A nanobody against a DUF86 domain-containing protein

This site poses a problem of mixed chemistry: on a largely helical surface, hydrophobic side chains lie beside acidic ones, and a binder must cover the former without leaving the latter buried and unpaired. The target is a DUF86 domain-containing protein from Methanosarcinales. All structures and outcomes here are computed, with no measured affinities behind them.

Target sequence: MPKKRDINLFFADILEAIDKIKEYTHGMGYEEFIRDKKTQDAVVRNLEIIGEAAKNIPDDVKEKYPEVNWKAITGMRDKLIHEYFGVSNPIVWETIAGDIPAFEAQIKEILETGKNTEVKGTLKSLRQKAEALGLTEEDVEKEIKAHRRKNEIRGFGMGTL

Starting nanobody: QVQLQESGGGLVQAGGSLRLSCAASERSFSINVMGWFRQAPGREREFLAQITSILGITYYAESVKDRTTISRDNAKNTVYLEMNNLNADDTGIYFCAAGSRGAGVGEEYYDYWGQGTQVTVSS

Folding the sequences together gives this model.
């Protein structure tokens, strides 16, 4: 039976690679992306890291979360590469604009639903910081609800690209 | 540009099932998510389900996830919504939508909308 700590270890490389993709493409539109070969290469590298990290997740962990399309995630590299033309930048863009934020939301929901100690610790830390800044408990609750609604309604940090 | 056409609406018996289709007029690389919304009379339009274009990642509104399936046929540029165990609260206009600004459940993430198809659930 996987423990909360084990789940975080398996997802750590994935979340880090997603954060890098978001950083590299921040404020960038489709037309800017297809003209920026350096960013394209960095993004593709991190997509490959995501696929490889997902392959390393044990099957018993993956079986607990059948709502995740693990085959699609681990096979992502094949979807990005055309046999004759190499990497398809339009497909890379569609992947980072839609699929990756949706995948990130699934991971974060898994971690939140598990009611893990790290989630409780994060909320405690936010309340401690809010008290030091003079914010009310209502202000903190609004931020928590906004974060959850952003993941559900807007979904994802990449969704504003 | 991209035009969306819903089909499959109409009168359905309570306890029955519904299968809607949404055909897109063309493939666009700027479209990265397709979804379904519905609107009951006098209410705000609500999100039901979405599916992403490359990896087919699905997300469902909590209220309907146990009885709803979204799927996609990329060869036909068509997205489907299946919903089982219908009741009167499912009556409304069902809209297909497509987004270019990332995956999200809010209407602001969807740029293209179909005309909608009426679904009426009778007892």
């Amino acid at each position: 039976m996987p423990k909360k700590r084990d789940i975080n270890l398996f997802f750590a490389d994935i979340l880090e690679a997603i954060d890098k993709i978001k950083e590299y493409t921040h404020g960038m539109g489709y037309e800017e992306f297809i003209r920026d070969k350096k960013t394209q290469d960095a993004v593709v590298r991190n997509l490959e890291i995501i696929g490889e990290a997902a392959k390393n997740i044990p099957d018993d962990v993956k079986e607990k979360y059948p709502e995740v399309n693990w085959k699609a995630i681990t096979g992502m590299r094949d979807k990005l590469i055309h046999e004759y033309f190499g990497v398809s930048n339009p497909i890379v863009w569609e992947t980072i604009a839609g699929d990756i934020p949706a995948f990130e939301a699934q991971i974060k929901e898994i971690l939140e639903t598990g009611k893990n100690t790290e989630v409780k610790g994060t909320l405690k830390s936010l309340r401690q910081k809010a008290e030091a800044l003079g914010l009310t408990e209502e202000d903190v609750e609004k931020e928590i609800k906004a974060h959850r609604r952003k993941n559900e309604i807007r979904g994802f940090g990449m969704g504003t690209l | 540009q991209v035009q969306l056409q819903e089909s499959g609406g109409g009168l359905v018996q309570a306890g029955g099932s519904l299968r809607l289709s949404c055909a897109a007029s063309e493939r666009s690389f700027s479209i990265n998510v397709m979804g379904w919304f519905r609107q009951a009379p006098g209410r705000e339009r609500e999100f039901l389900a979405q599916i992403t274009s490359i990896l087919g990642i699905t997300y469902y509104a909590e209220s309907v996830k146990d009885r709803t399936t979204i799927s996609r046929d990329n060869a036909k540029n068509t997205v489907y919504l299946e919903m089982n165990n219908l009741n009167a609260d499912d009556t409304g206009i069902y809209f297909c939508a497509a987004g270019s600004r990332g995956a999200g459940v809010g209407e602001e993430y969807y740029d293209y909308w179909g005309q909608g198809t009426q679904v009426t659930v009778s007892s």

Numbering is sequential along each chain, without an antibody scheme. Mutations are always in the nanobody, and the starting design is the first lead.

1. What does N32→R do in CDR1? It is predicted to be neutral. Arginine keeps the asparagine's packing against target E94, A97 and G98 and adds a salt bridge to E94. However, the pose shifts and the binder's R27 loses its own bridge to E94, so one ion pair may simply replace another.

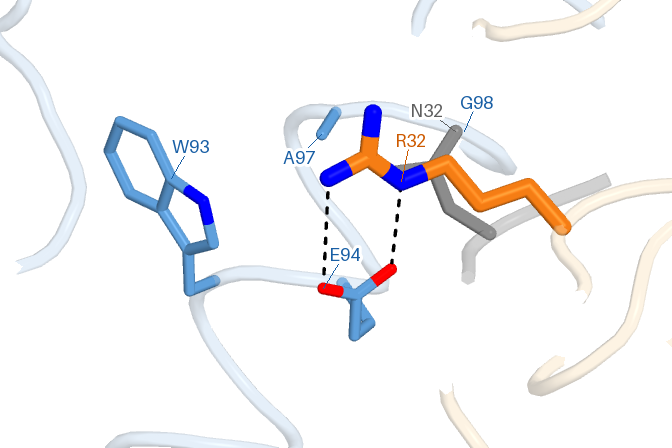
N32→R near target W93, E94, A97 and G98, with the old side chain gray, the new one orange and target residues blue. Dashes in these pictures mark polar contacts in a single prediction; the description keeps to bonds found in a majority of the models.

2. How does CDR2 respond to S53→A + L55→V + I57→K? Predicted affinity is far lower, and no reliable pose emerges. In the current lead, S53 hydrogen-bonds to target E94, L55 lies against target A72, M76 and D99, and I57 covers target D99, A102 and F103. With all three changed, none can be singled out.

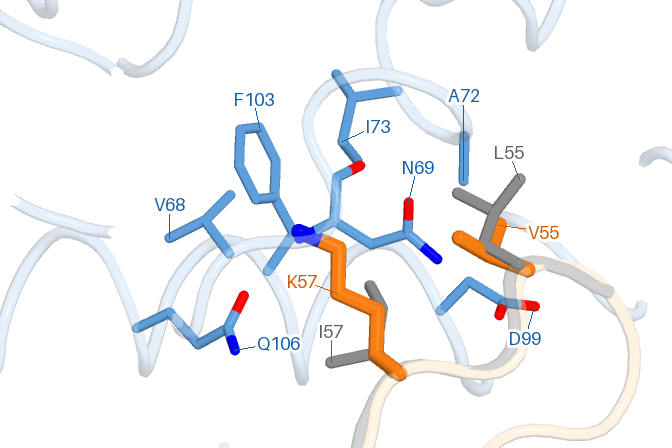
L55→V and I57→K, overlaid on the earlier pose near target A72, I73, D99 and F103.

3. What follows from the CDR1 charge reversal R27→E? It is predicted to be tolerated. The salt bridge to target E94 disappears, and in the shifted pose F29 leaves target P90 and E94 while I54 gains packing on target D99. The bridge appears dispensable, though the current lead stays unchanged.

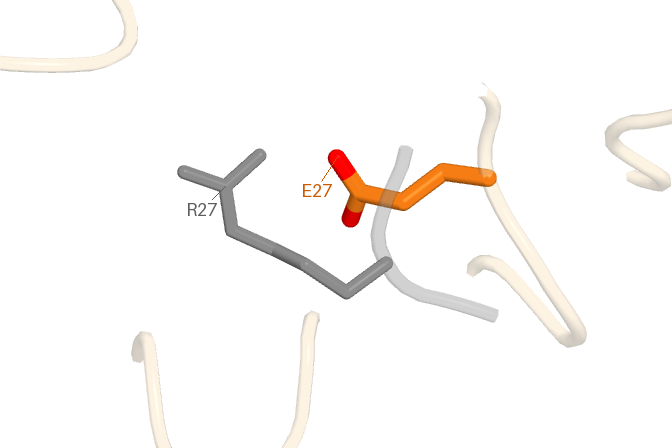
R27→E, with the old binder overlaid on the new pose and no target residue near enough to draw.

4. What is the effect of L55→S? It is predicted to be severely damaging, leaving no dependable pose. Leucine packs against target A72, M76 and D99, and its backbone hydrogen-bonds to D99. Small, polar serine probably cannot fill that space or hold the backbone in place.

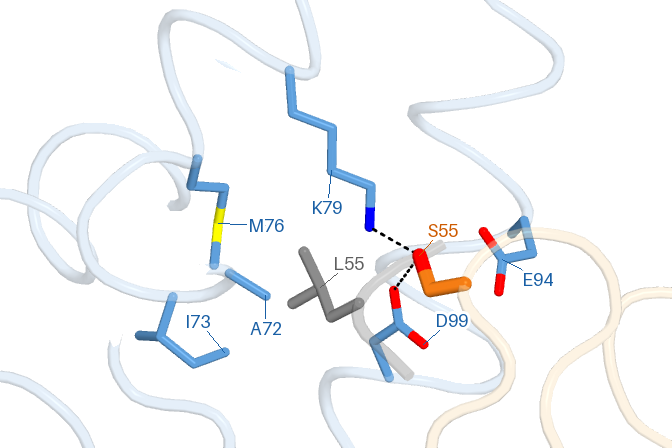
L55→S near target A72, I73, M76 and D99.

5. How does the candidate S28→G + I31→F + G102→D fare? Predicted affinity is lower. Position 28 loses a marginal contact with target E94, while F31 and D102 only graze target E94 and A97, like their predecessors. R27 and F29 lose their contacts as the pose shifts, but candidate 3 tolerated that, so the cause is unclear.

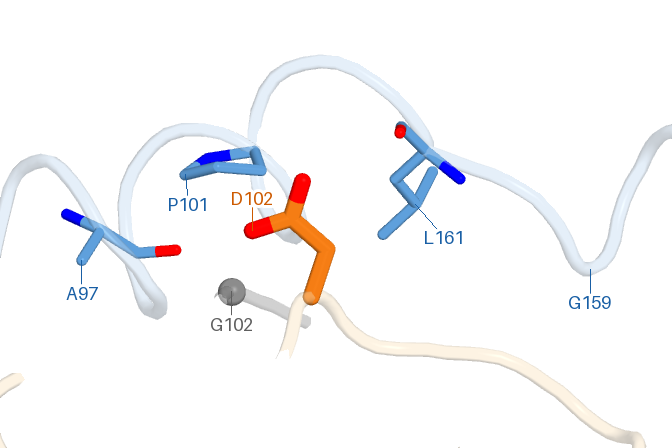
G102→D near target A97, P101, G159 and L161.

6. What does G56→D do in CDR2? It is predicted to be beneficial, and this candidate becomes the current lead. Glycine only brushes target D99; aspartate also brushes target N69 in a shifted pose. Such light contacts explain little, although replacing a flexible glycine might steady the loop.

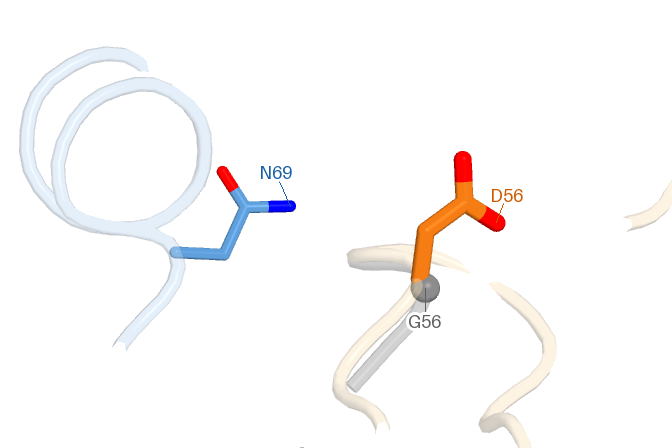
G56→D beside target N69.

7. And N32→T? Predicted affinity is about unchanged, and the mutation is not kept. Although the pose shifts, threonine rests on target A97 and G98 just as asparagine does, suggesting that the amide is unnecessary.

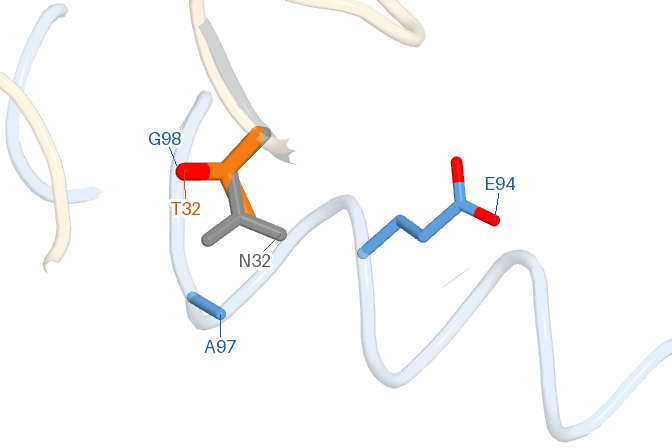
N32→T near target E94, A97 and G98.

8. What happens with I57→K alone? The mutation is predicted to be strongly deleterious, with no convincing pose. Isoleucine packs against target D99, A102 and F103. Lysine might seem a partner for D99, but it probably sacrifices a close hydrophobic fit and buries a charge. This mutation could by itself account for candidate 2.

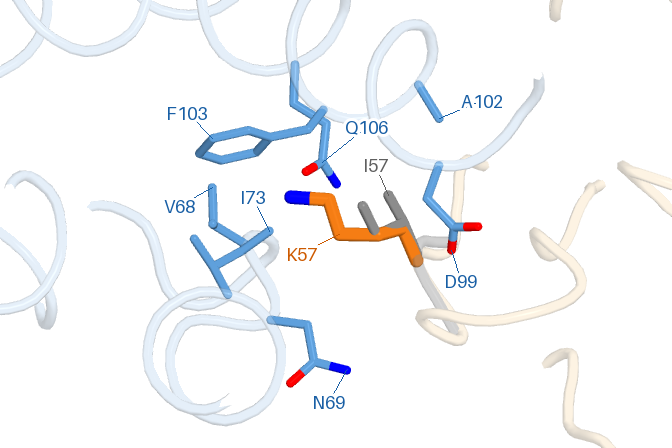
I57→K, overlaid on the earlier pose near target I73, D99, A102 and F103.

9. What about D56→H + I57→K + V105→I? Predicted affinity is much lower, and the complex cannot be placed reliably. In the current lead, D56 grazes target N69 and D99, and V105 in CDR3 touches target L161. K57 is a likely sufficient cause, so the other mutations cannot be judged.

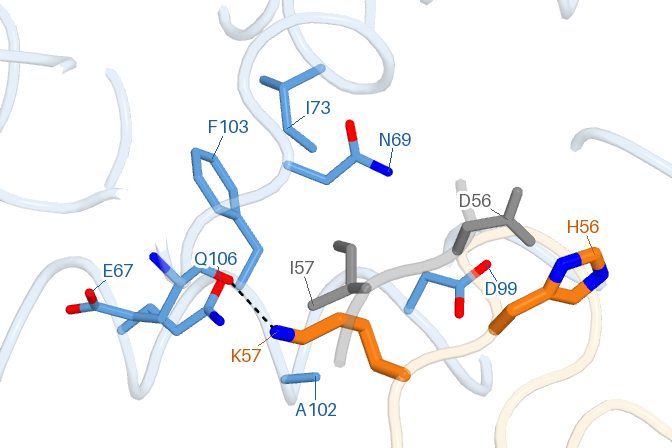
D56→H and I57→K near target N69, D99, A102 and F103.

10. How does L55→V + I57→K + A103→V compare? The combination is predicted to be highly damaging, again without a trustworthy pose. At stake are L55's packing and backbone hydrogen bonds to target N69 and D99, I57's packing, and A103's contact with target A102. K57 obscures whatever either valine does.

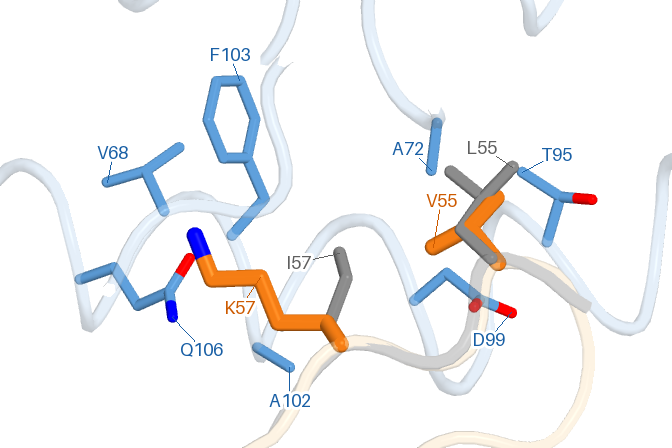
L55→V and I57→K, overlaid on the earlier pose near target A72, D99, A102 and F103.

11. What does A103→G do in CDR3? It is predicted to be strongly advantageous, and the candidate becomes the current lead. Alanine presses on target A102, whereas glycine only skims target P101, A102 and M158. As the pose shifts, N32 leaves target G98 and the binder's G102 gains a backbone-to-backbone hydrogen bond with target A97. Removing the methyl group plausibly lets the loop settle against the helix.

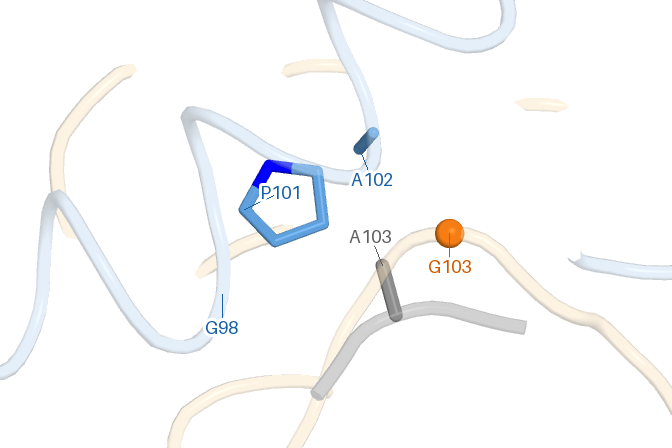
A103→G near target G98, P101 and A102.

12. What comes of I31→L + R101→Y + G102→A? Predicted affinity is lower. L31 loses a faint contact with target E94. Y101 packs on target A97 and P101, where arginine only grazed A97, and the binder's A102 keeps the backbone bond while adding contact with target G98. In the shifted pose, F29 reaches target W93 and N32 leaves target A97. More packing evidently need not help, but no single mutation can be blamed.

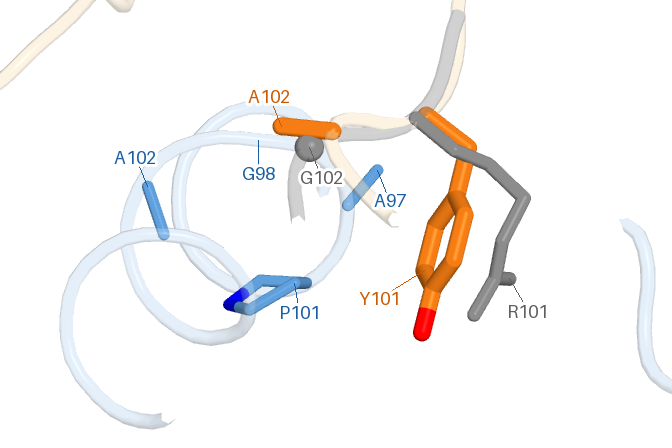
R101→Y and G102→A near target A97, G98, P101 and A102.

13. How does N32→Q fare? It is predicted to be deleterious. Glutamine keeps the packing against target E94 and A97, and I57 gains contact with target Q106, but S53 loses its hydrogen bond to E94. That loss may be the cost; length alone is a poor explanation, since arginine was tolerated in the starting design.

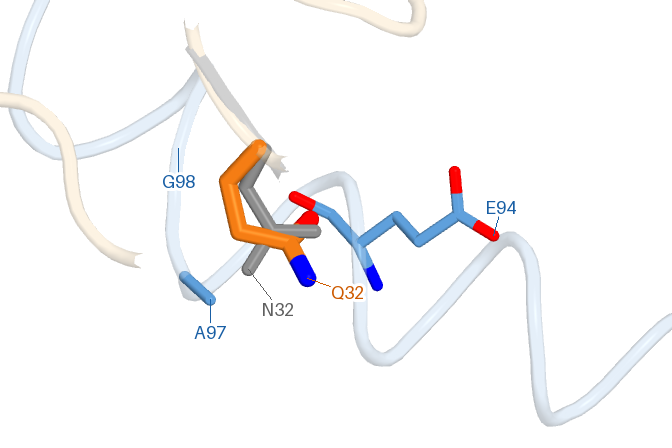
N32→Q near target E94, A97 and G98.

14. What is the result of S53→Y + Y59→I + Y109→R? Predicted affinity is lower. Y53 gives up serine's hydrogen bond to target E94 and only grazes target D99, while N32 leaves target A97. I59 gains packing on target A102, and position 109 has no stable contact before or after. The missing hydrogen bond is a plausible cause, though it is not isolated.

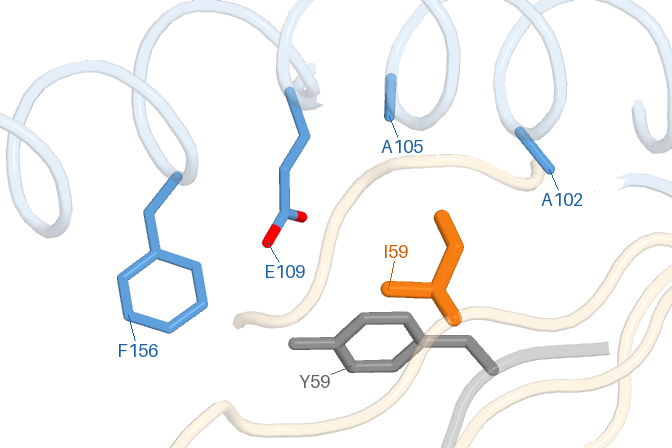
Y59→I near target A102, A105, E109 and F156.

15. And Y109→H in CDR3? This mutation is predicted to be damaging. Neither ring makes lasting contact with the target, so the interface offers no explanation. Tyrosine may support the loop's shape, which could also bear on candidate 14.

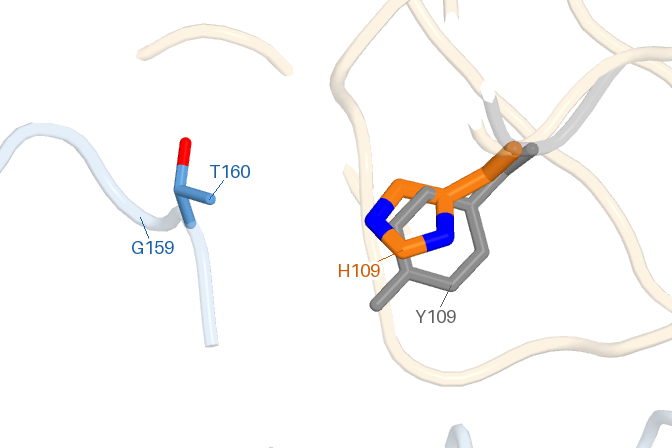
Y109→H near target G159 and T160.

16. What does F29→S + N32→T + Y59→N do? The combination is predicted to be beneficial and becomes the current lead. S29 keeps phenylalanine's contact with target Y30 but not P90, and T32 retains the packing on target E94 and A97. N59 brushes target A102 and Q106, where tyrosine had no stable contact, and I54 loses a backbone hydrogen bond to target K79. These contacts do not explain the gain, and no mutation can claim it alone, though N32→T was neutral in an earlier lead.

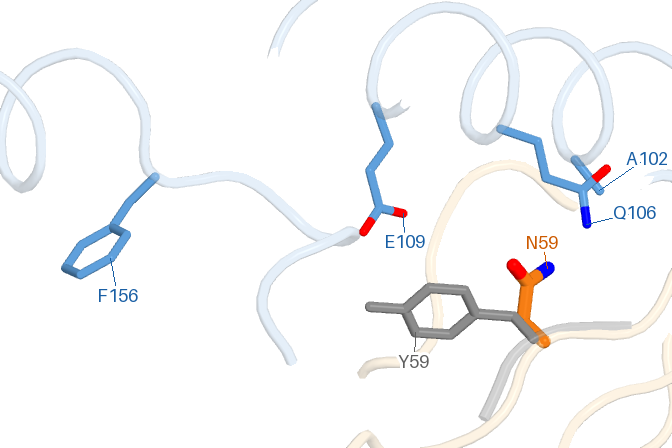
Y59→N near target A102, Q106, E109 and F156.

Candidate 16 is the best design overall. It carries F29→S + N32→T + G56→D + Y59→N + A103→G, has a confidently modelled interface, and is predicted to bind far better than the starting nanobody.

Final nanobody: QVQLQESGGGLVQAGGSLRLSCAASERSSSITVMGWFRQAPGREREFLAQITSILDITNYAESVKDRTTISRDNAKNTVYLEMNNLNADDTGIYFCAAGSRGGGVGEEYYDYWGQGTQVTVSS

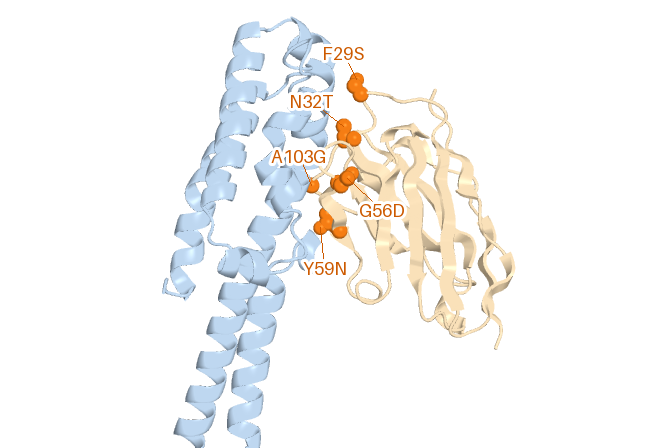
The final complex, with the target pale blue, the binder pale orange and side chains that differ from the start as orange spheres.

The predictions favor an interface carried by CDR2. Hydrophobic I54, L55 and I57 cover target I91, A72, M76, A102 and F103, with leucine at 55 and isoleucine at 57 best supported. Small hydroxyl side chains at 52 and 53 hydrogen-bond to target D99 and E94, and the loop's backbone bonds to target N69, D99 and Q106. Aspartate is preferred to glycine at 56.

In CDR3, the predictions favor glycine at 103, which accompanies a backbone bond from G102 to target A97, and tyrosine at 109. CDR1 is more permissive: threonine or asparagine suits position 32, and R27's salt bridge appears optional. They argue against serine at 55, lysine at 57, glutamine at 32, histidine at 109 and, more tentatively, anything that breaks the hydrogen bond from S53 to target E94.